Scientist: The surface this binder covers is a set of strands on a DUF2442 domain-containing protein from Spirochaetia, along with nearby helix and loop residues. It mixes hydrophobic, polar and charged side chains, and the binder is a nanobody.

The target sequence is: MIQVIQVLPQDNYDVVIYFNNGVIKKYNVGHLVGKGVFKVLEDKKFYRENCTVLNHTLAWTLDGSYDPEHCIDLDPLVLYQEGVVIQDPLEVRA

The starting nanobody is: QVQLVESGGGLVQAEGSLRLSCLVSGDVRRLQLAGWYRQAPGKQREFVARIFALGFPVYADSVRGRFTISKDNSKKTLYLQMGSLQPEDTAVYYCRLVGYYNYWGQGTQVTVSS

This is the structural model for those sequences.
């Protein structure tokens, strides 16, 4: 079962995603910004500060409670299938 | 403003144990990706251990089985339990918090005598 274990939001709505099988991918959420429930991501502070792992996937806590029922979350299979494999950014020089 | 303050370093005999703490203060709601690095004199800073948001640890080969990383979100504190210490573990140990921004502590000296 593919699960997300860590997320790192970056500039330009790129998100680095660590999966439980050791694969690391980058996924851009910019195409979702401003649509439906993702409208809140237009607020860059919200995007950066509320980004976390809930429900075993990339999520944003809506109220800062980290309640898995009060968040925006993405399908981890979509993240895995559509994300681009990268090397661990903590191991790569800038 | 976010600050990371390490404590728990010192002088210890070989085969001894130490527990390092890293207290995180400032505008951080909870610890997600955090870790420990170390730098011995004349060497580059090297990775020691990290812990992911869900609590999965990763260790450098040189410390696996001897060191244990953990965190306590209620106290905003990262820990490194160091056992079976050897002289080659002598270094300044730094904690790191990784997110949109990266933060480093100022370091704590660990010295292991033979």

How should I read what follows?

Colleague: Every structure is a computed model of the two proteins together, and every binding outcome is a prediction drawn from it. Residues are numbered sequentially along each chain, without an antibody numbering scheme.

Scientist: Would Q32H/L33N/F52N/L54V strengthen the predicted grip on the target?

Colleague: No, it greatly weakens the predicted grip, and no reliable pose emerges. In the starting binder, CDR1 residue Q32 hydrogen bonds to target T52 and the C51 backbone, while L33 rests against target Q6, L8 and L90. In CDR2, F52 and L54 cover target I5. Swapping hydrophobic side chains for asparagine could be costly, but these mutations can't be judged separately.

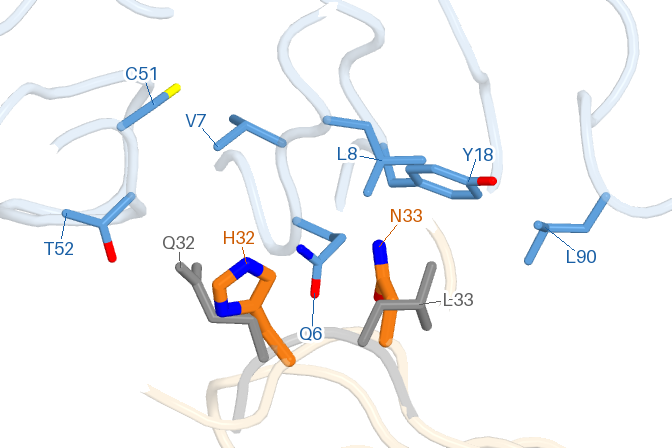
Q32H and L33N are laid onto the earlier pose near target Q6, L8, C51 and T52, with old side chains gray, new ones orange and target residues blue. Only one of the repeated predictions is pictured each time, with dashes for its possible hydrogen bonds; the text follows the consensus of the predictions, so the two can differ.

Scientist: True or false: R29K/R30P/R50Q/Y100M would cost some predicted binding.

Colleague: True, much of it is lost, and the binder has no dependable placement. Its R29 and R30 had hydrogen bonded to target N50 and T52 respectively, R50 had formed a salt bridge with target D88, and Y100 in CDR3 had lain against target P9, Q10, D11 and R48. Glutamine lacks the charge for that bridge and methionine has no ring, so several explanations are plausible.

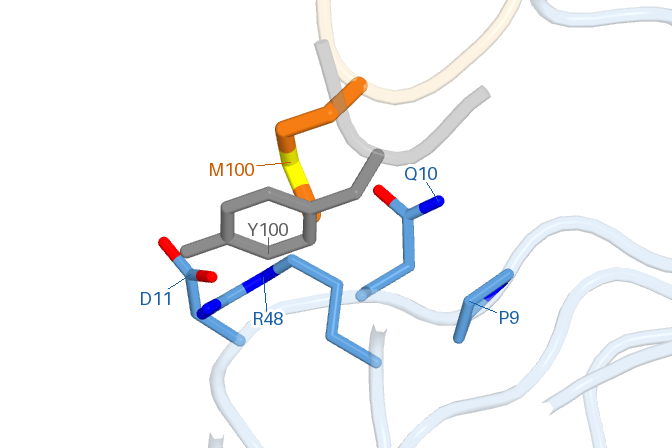
Y100M is shown with target P9, Q10, D11 and R48.

Scientist: Is the F52Q/A53Y/L54G/F56V variant expected to bind less well than the best design so far?

Colleague: Yes, far less well, with no trustworthy pose. These CDR2 residues had covered target I5, Q6, Y18 and V53, and the A53 backbone had hydrogen bonded to target Q6. Removing hydrophobic bulk around A53 while enlarging A53 itself may spoil that fit.

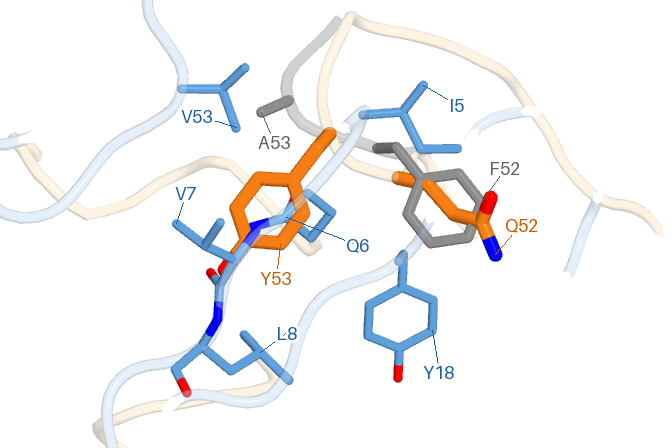
A53Y and F52Q are laid onto the earlier pose near target I5, Q6, Y18 and V53.

Scientist: Would F52Y tighten the modelled grip?

Colleague: Yes, predicted binding strengthens, and F52Y is carried forward. The tyrosine ring sits against target I5, Q6 and Y18, just as phenylalanine did. Its hydroxyl finds no new partner, and binder R30 loses its hydrogen bond to target T52, so the contacts don't explain the gain.

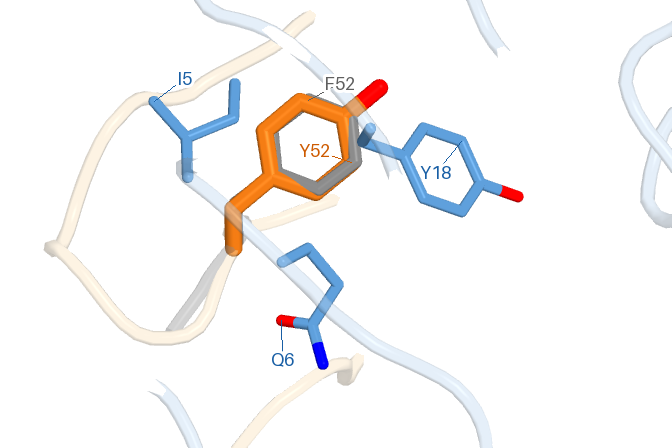
F52Y is shown with target I5, Q6 and Y18.

Scientist: True or false: R30K/Y52V/Y100W/Y101P would give up some predicted binding.

Colleague: True, by a wide margin, and the pose becomes uncertain. Binder R30 had leaned on target Y66, and Y101 had only grazed target R48. Valine removes the ring beside target Y18, tryptophan enlarges the one beside target D11, and proline constrains the CDR3 backbone. Any of these could contribute.

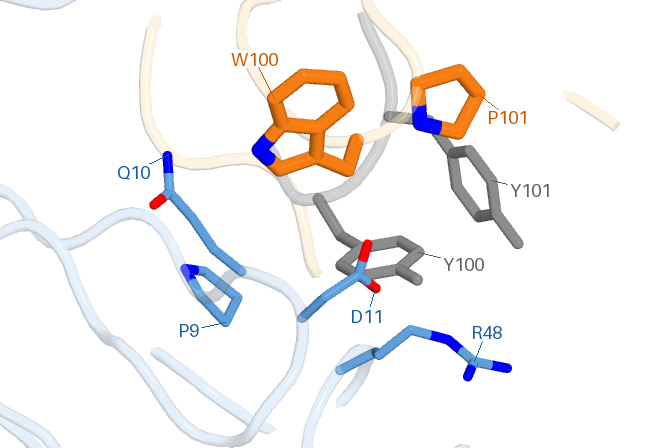
Y100W and Y101P are laid onto the earlier pose near target P9, Q10, D11 and R48.

Scientist: Does the Q32A variant bind less well in the prediction than the best design so far?

Colleague: Yes, less well. The glutamine had packed against target T52 and hydrogen bonded to it and to the C51 backbone, whereas alanine only brushes target Q6. Binder L33 gains contact with target Y18, but R29 comes off target Y66 and L54 off target I5. The long, polar side chain probably helps anchor CDR1.

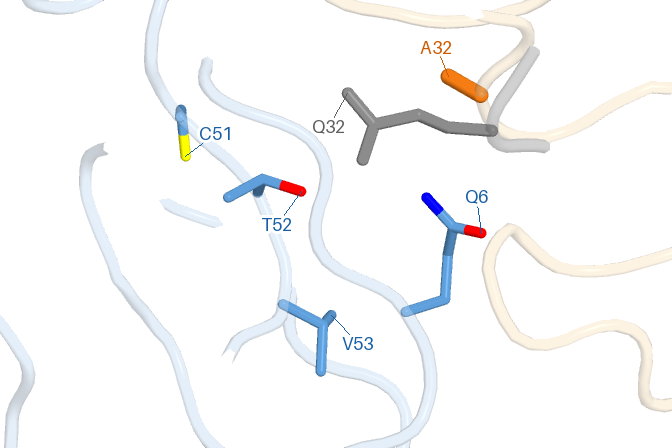
Q32A is shown with target Q6, C51, T52 and V53.

Scientist: Would R29D/L33I/A53W/G99Y improve the computed hold on the target?

Colleague: No, the computed hold is much weaker, and no arrangement is convincing. In the best design so far, binder R29 forms a salt bridge with target E49, which aspartate would tend to repel. L33I alters the shape against target L8, while A53W and G99Y add large rings near target Q6 and P9 respectively. Repulsion and crowding are both possible.

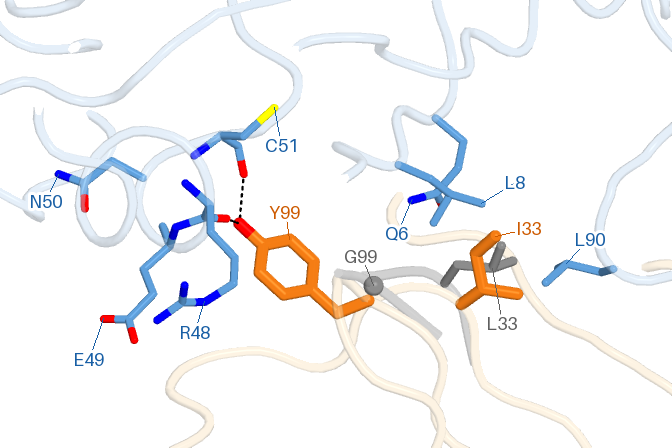
L33I and G99Y are shown with target Q6, L8, R48 and L90.

Scientist: True or false: G99N would sacrifice some predicted binding.

Colleague: False; predicted binding improves, and G99N joins F52Y in the best design so far. Like the glycine, this CDR3 asparagine makes only glancing contact with target L8 and P9. Elsewhere, binder R30 regains its hydrogen bond to target T52, and L33 reaches target Y18. The benefit may be indirect, perhaps from a less flexible loop.

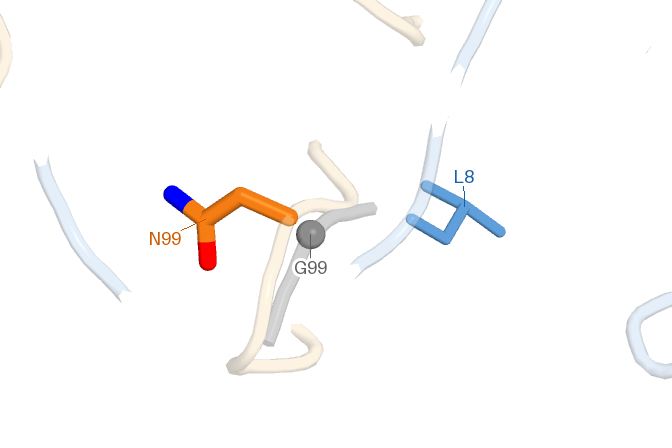
G99N is shown with target L8.

Scientist: Is L31I/Y52F/L54A/F56I predicted to bind less well than the best design so far?

Colleague: No, it is predicted to bind better, and the whole set is carried forward, returning position 52 to phenylalanine. Binder L54 had packed against target I5 and V53. A54 still touches I5 and adds a backbone-to-backbone hydrogen bond with it, while binder A53 takes over the V53 contact. F52 and I56 keep their predecessors' partners, and position 31 has no steady partner before or after. The contacts gained with G99N disappear. Smaller side chains may let CDR2 settle closer, though no single mutation can take the credit.

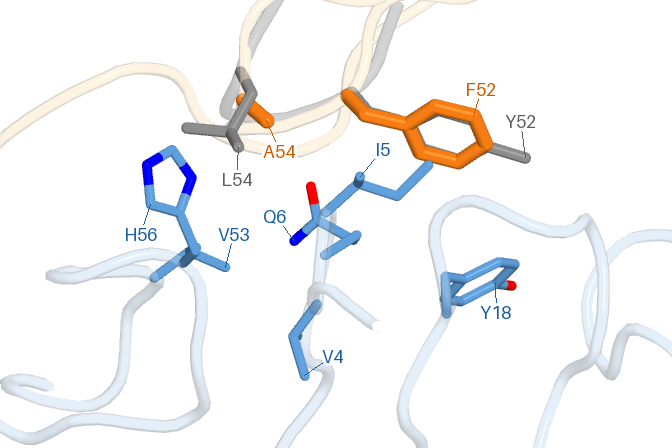
Y52F and L54A are shown with target I5, Q6, Y18 and V53.

Scientist: Would A53L give a stronger predicted grip?

Colleague: No, the predicted grip weakens. Leucine keeps alanine's contact with target V53 and its backbone hydrogen bond to target Q6, but loses the backbone pairing with target I5. Binder R29 also stops packing against target Y66, and Q32 against target T52. Extra bulk probably nudges the loop away, which would fit the poor results with tyrosine and tryptophan here, though those came with other mutations.

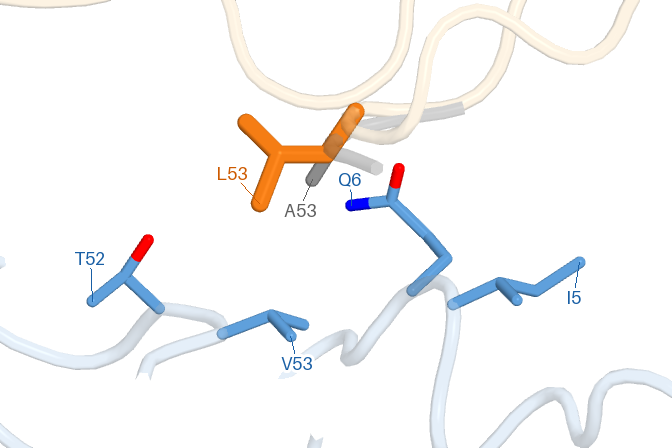
A53L is shown with target I5, Q6, T52 and V53.

Scientist: True or false: Y100F would cost the binder some expected binding.

Colleague: False; expected binding stays about the same, and the tyrosine is kept. Phenylalanine loses the hydrogen bond to target D11 but still lies against target P9, Q10, D11 and R48. That suggests the ring's packing matters more than the hydroxyl.

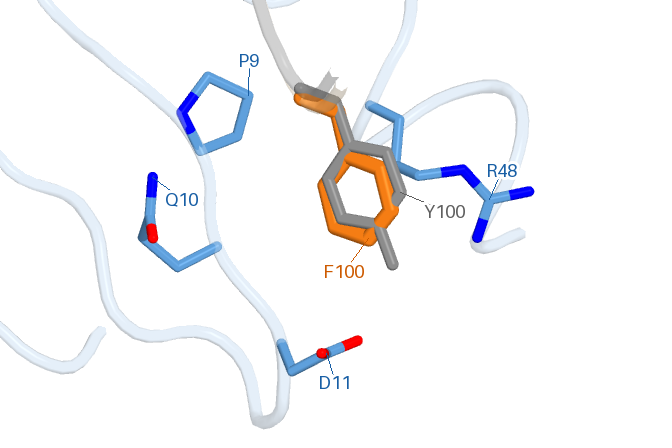
Y100F is shown with target P9, Q10, D11 and R48.

Scientist: With the current CDR2, is the Q32A variant modelled to bind less well than the best design so far?

Colleague: Yes, less well. Again the hydrogen bonds to target C51 and T52 and the packing against T52 give way to a faint touch on target Q6. This time nothing else is lost, which points more directly to the glutamine's own contacts.

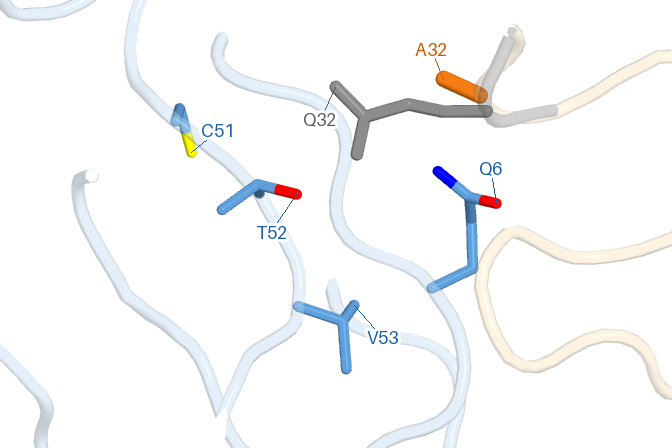
Q32A is shown with target Q6, C51, T52 and V53.

Scientist: Would R29L/Q32M/A34G/I56Y strengthen binding in the model?

Colleague: No, modelled binding weakens. Binder L29 loses arginine's contacts with target N50 and Y66. M32 is about as long as glutamine but lacks its amide, and only skims target Q6. Y56 still meets target I5, position 34 has no steady partner either way, and binder L33 slips off target L8. The missing polar contacts are a likely cause, though they aren't isolated.

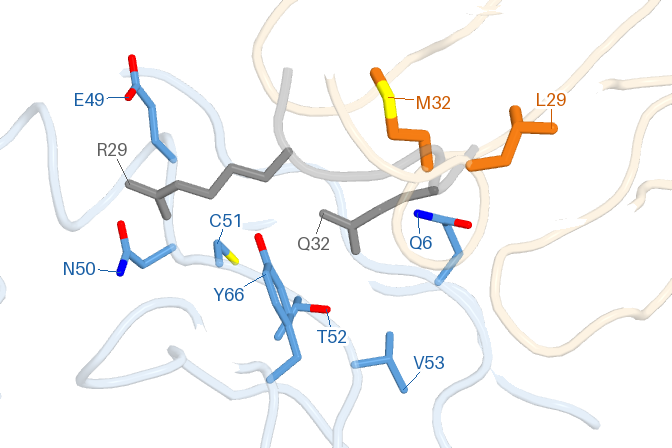
Q32M and R29L are shown with target Q6, N50, C51, T52 and Y66.

Scientist: True or false: L33F/R50Y/R96Q/Y100D would reduce predicted binding.

Colleague: True, it falls steeply, leaving no credible pose. By now binder R50 forms salt bridges with target D88 and E91, which tyrosine cannot make. Binder L33 and R96 had both rested against target L90, and D100 would put a negative charge near target D11. The combination may upset both shape and charge matching.

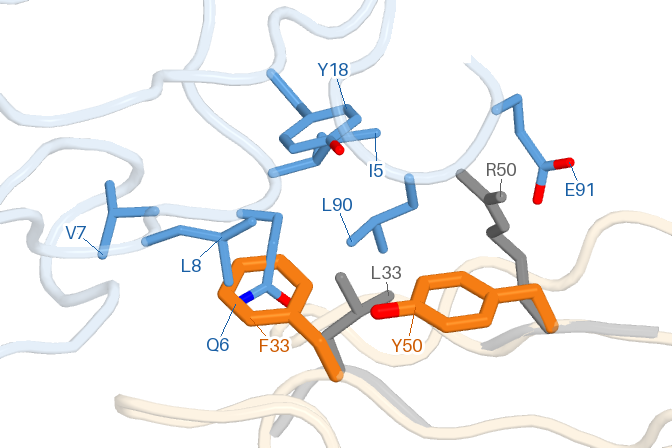
R50Y and L33F are laid onto the earlier pose near target Q6, L8, L90 and E91.

Scientist: Is the L33N variant predicted to bind less well than the best design so far?

Colleague: Yes, less well. Asparagine stays against target Q6 and L8 and gains a backbone hydrogen bond to Q6, but loses leucine's contact with target L90. Binder R50 also loses its bridge to target E91. A new salt bridge from binder D27 to target K45 and packing of A53 against target Q6 apparently don't compensate. A hydrophobic side chain seems better suited between the target's leucines.

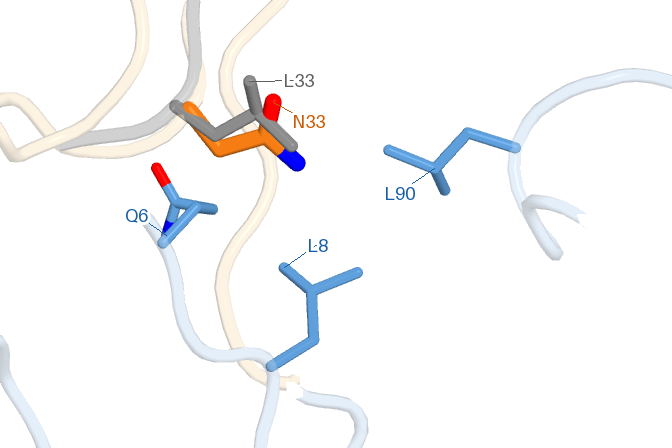
L33N is shown with target Q6, L8 and L90.

Scientist: Would R29P/L33T/N99S/Y100K firm up the predicted grip?

Colleague: No, the predicted grip is far weaker, and the binder's position is unresolved. Proline can't reproduce R29's hydrogen bond to target N50, and threonine is shorter and more polar than the leucine beside target L8 and L90. N99 had only brushed target L8. Lysine might pair with target D11, but it replaces a ring and brings positive charge near target R48. Which change matters most is unclear.

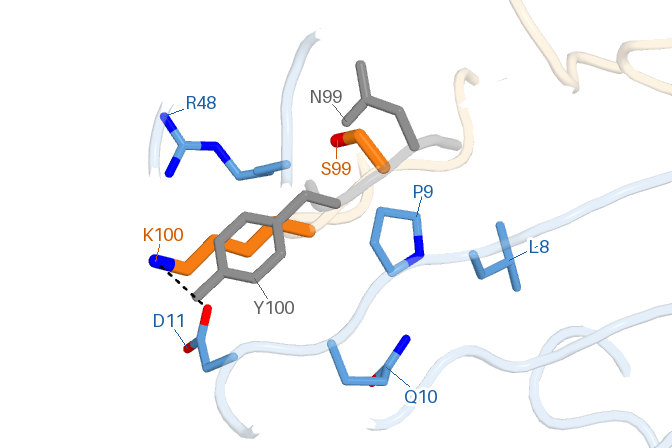
Y100K and N99S are shown with target L8, P9, Q10, D11 and R48.

Scientist: True or false: R30K/R50Y/R96I/Y100L would lose some computed binding.

Colleague: True, the computed loss is large, with no well-supported pose. Binder R30 had touched target Y66, and R96 target L90. R50Y again removes the charge facing target D88 and E91, and Y100L replaces the flat ring beside target P9 and R48 with a branched chain. Those are plausible costs, but neither appears alone.

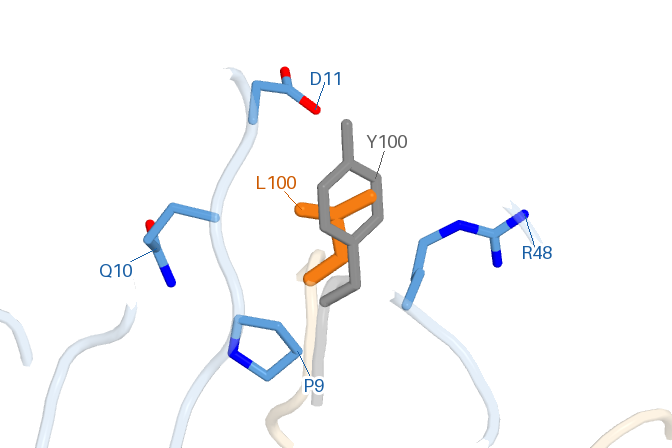
Y100L is shown with target P9, Q10, D11 and R48.

Scientist: Which design is best overall?

Colleague: The one carrying L31I/L54A/F56I/G99N relative to the start. It is predicted to bind far better than the original, with a confidently modelled interface.

Its sequence is: QVQLVESGGGLVQAEGSLRLSCLVSGDVRRIQLAGWYRQAPGKQREFVARIFAAGIPVYADSVRGRFTISKDNSKKTLYLQMGSLQPEDTAVYYCRLVNYYNYWGQGTQVTVSS

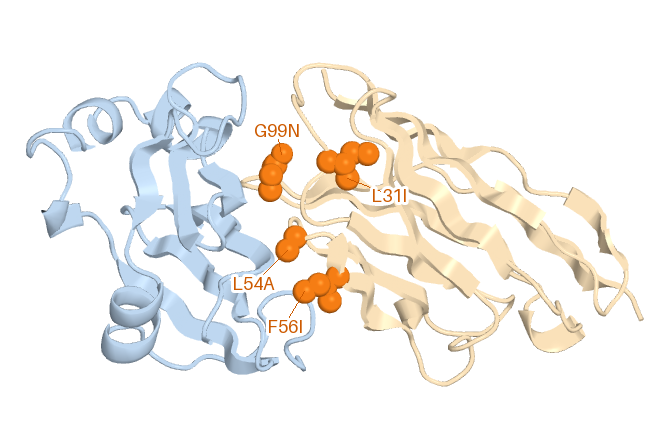
The whole final complex shows the target in pale blue, the binder in pale orange and the side chains that differ from the start as orange spheres.

Scientist: So what does this target want from a binder?

Colleague: The predictions favor binder Q32 for hydrogen bonds to target C51 and T52, and hydrophobic L33 against target L8 and L90. In CDR2, they favor phenylalanine or tyrosine at 52 and a small residue at 53. A54 and I56 suit target I5, at least in combination, with backbone hydrogen bonds holding the loop close. In CDR3, asparagine is favored over glycine at 99, and tyrosine or phenylalanine serves at 100.

The final model also places binder R29 against target N50 and Y66, R96 and V98 against target L90, and R50 against acidic D88 and E91, with framework Y37 hydrogen bonding to E91. None of these is tested alone. The predictions argue against losing the amide at 32, making 33 polar, enlarging 53, or replacing several of the main contact residues at once.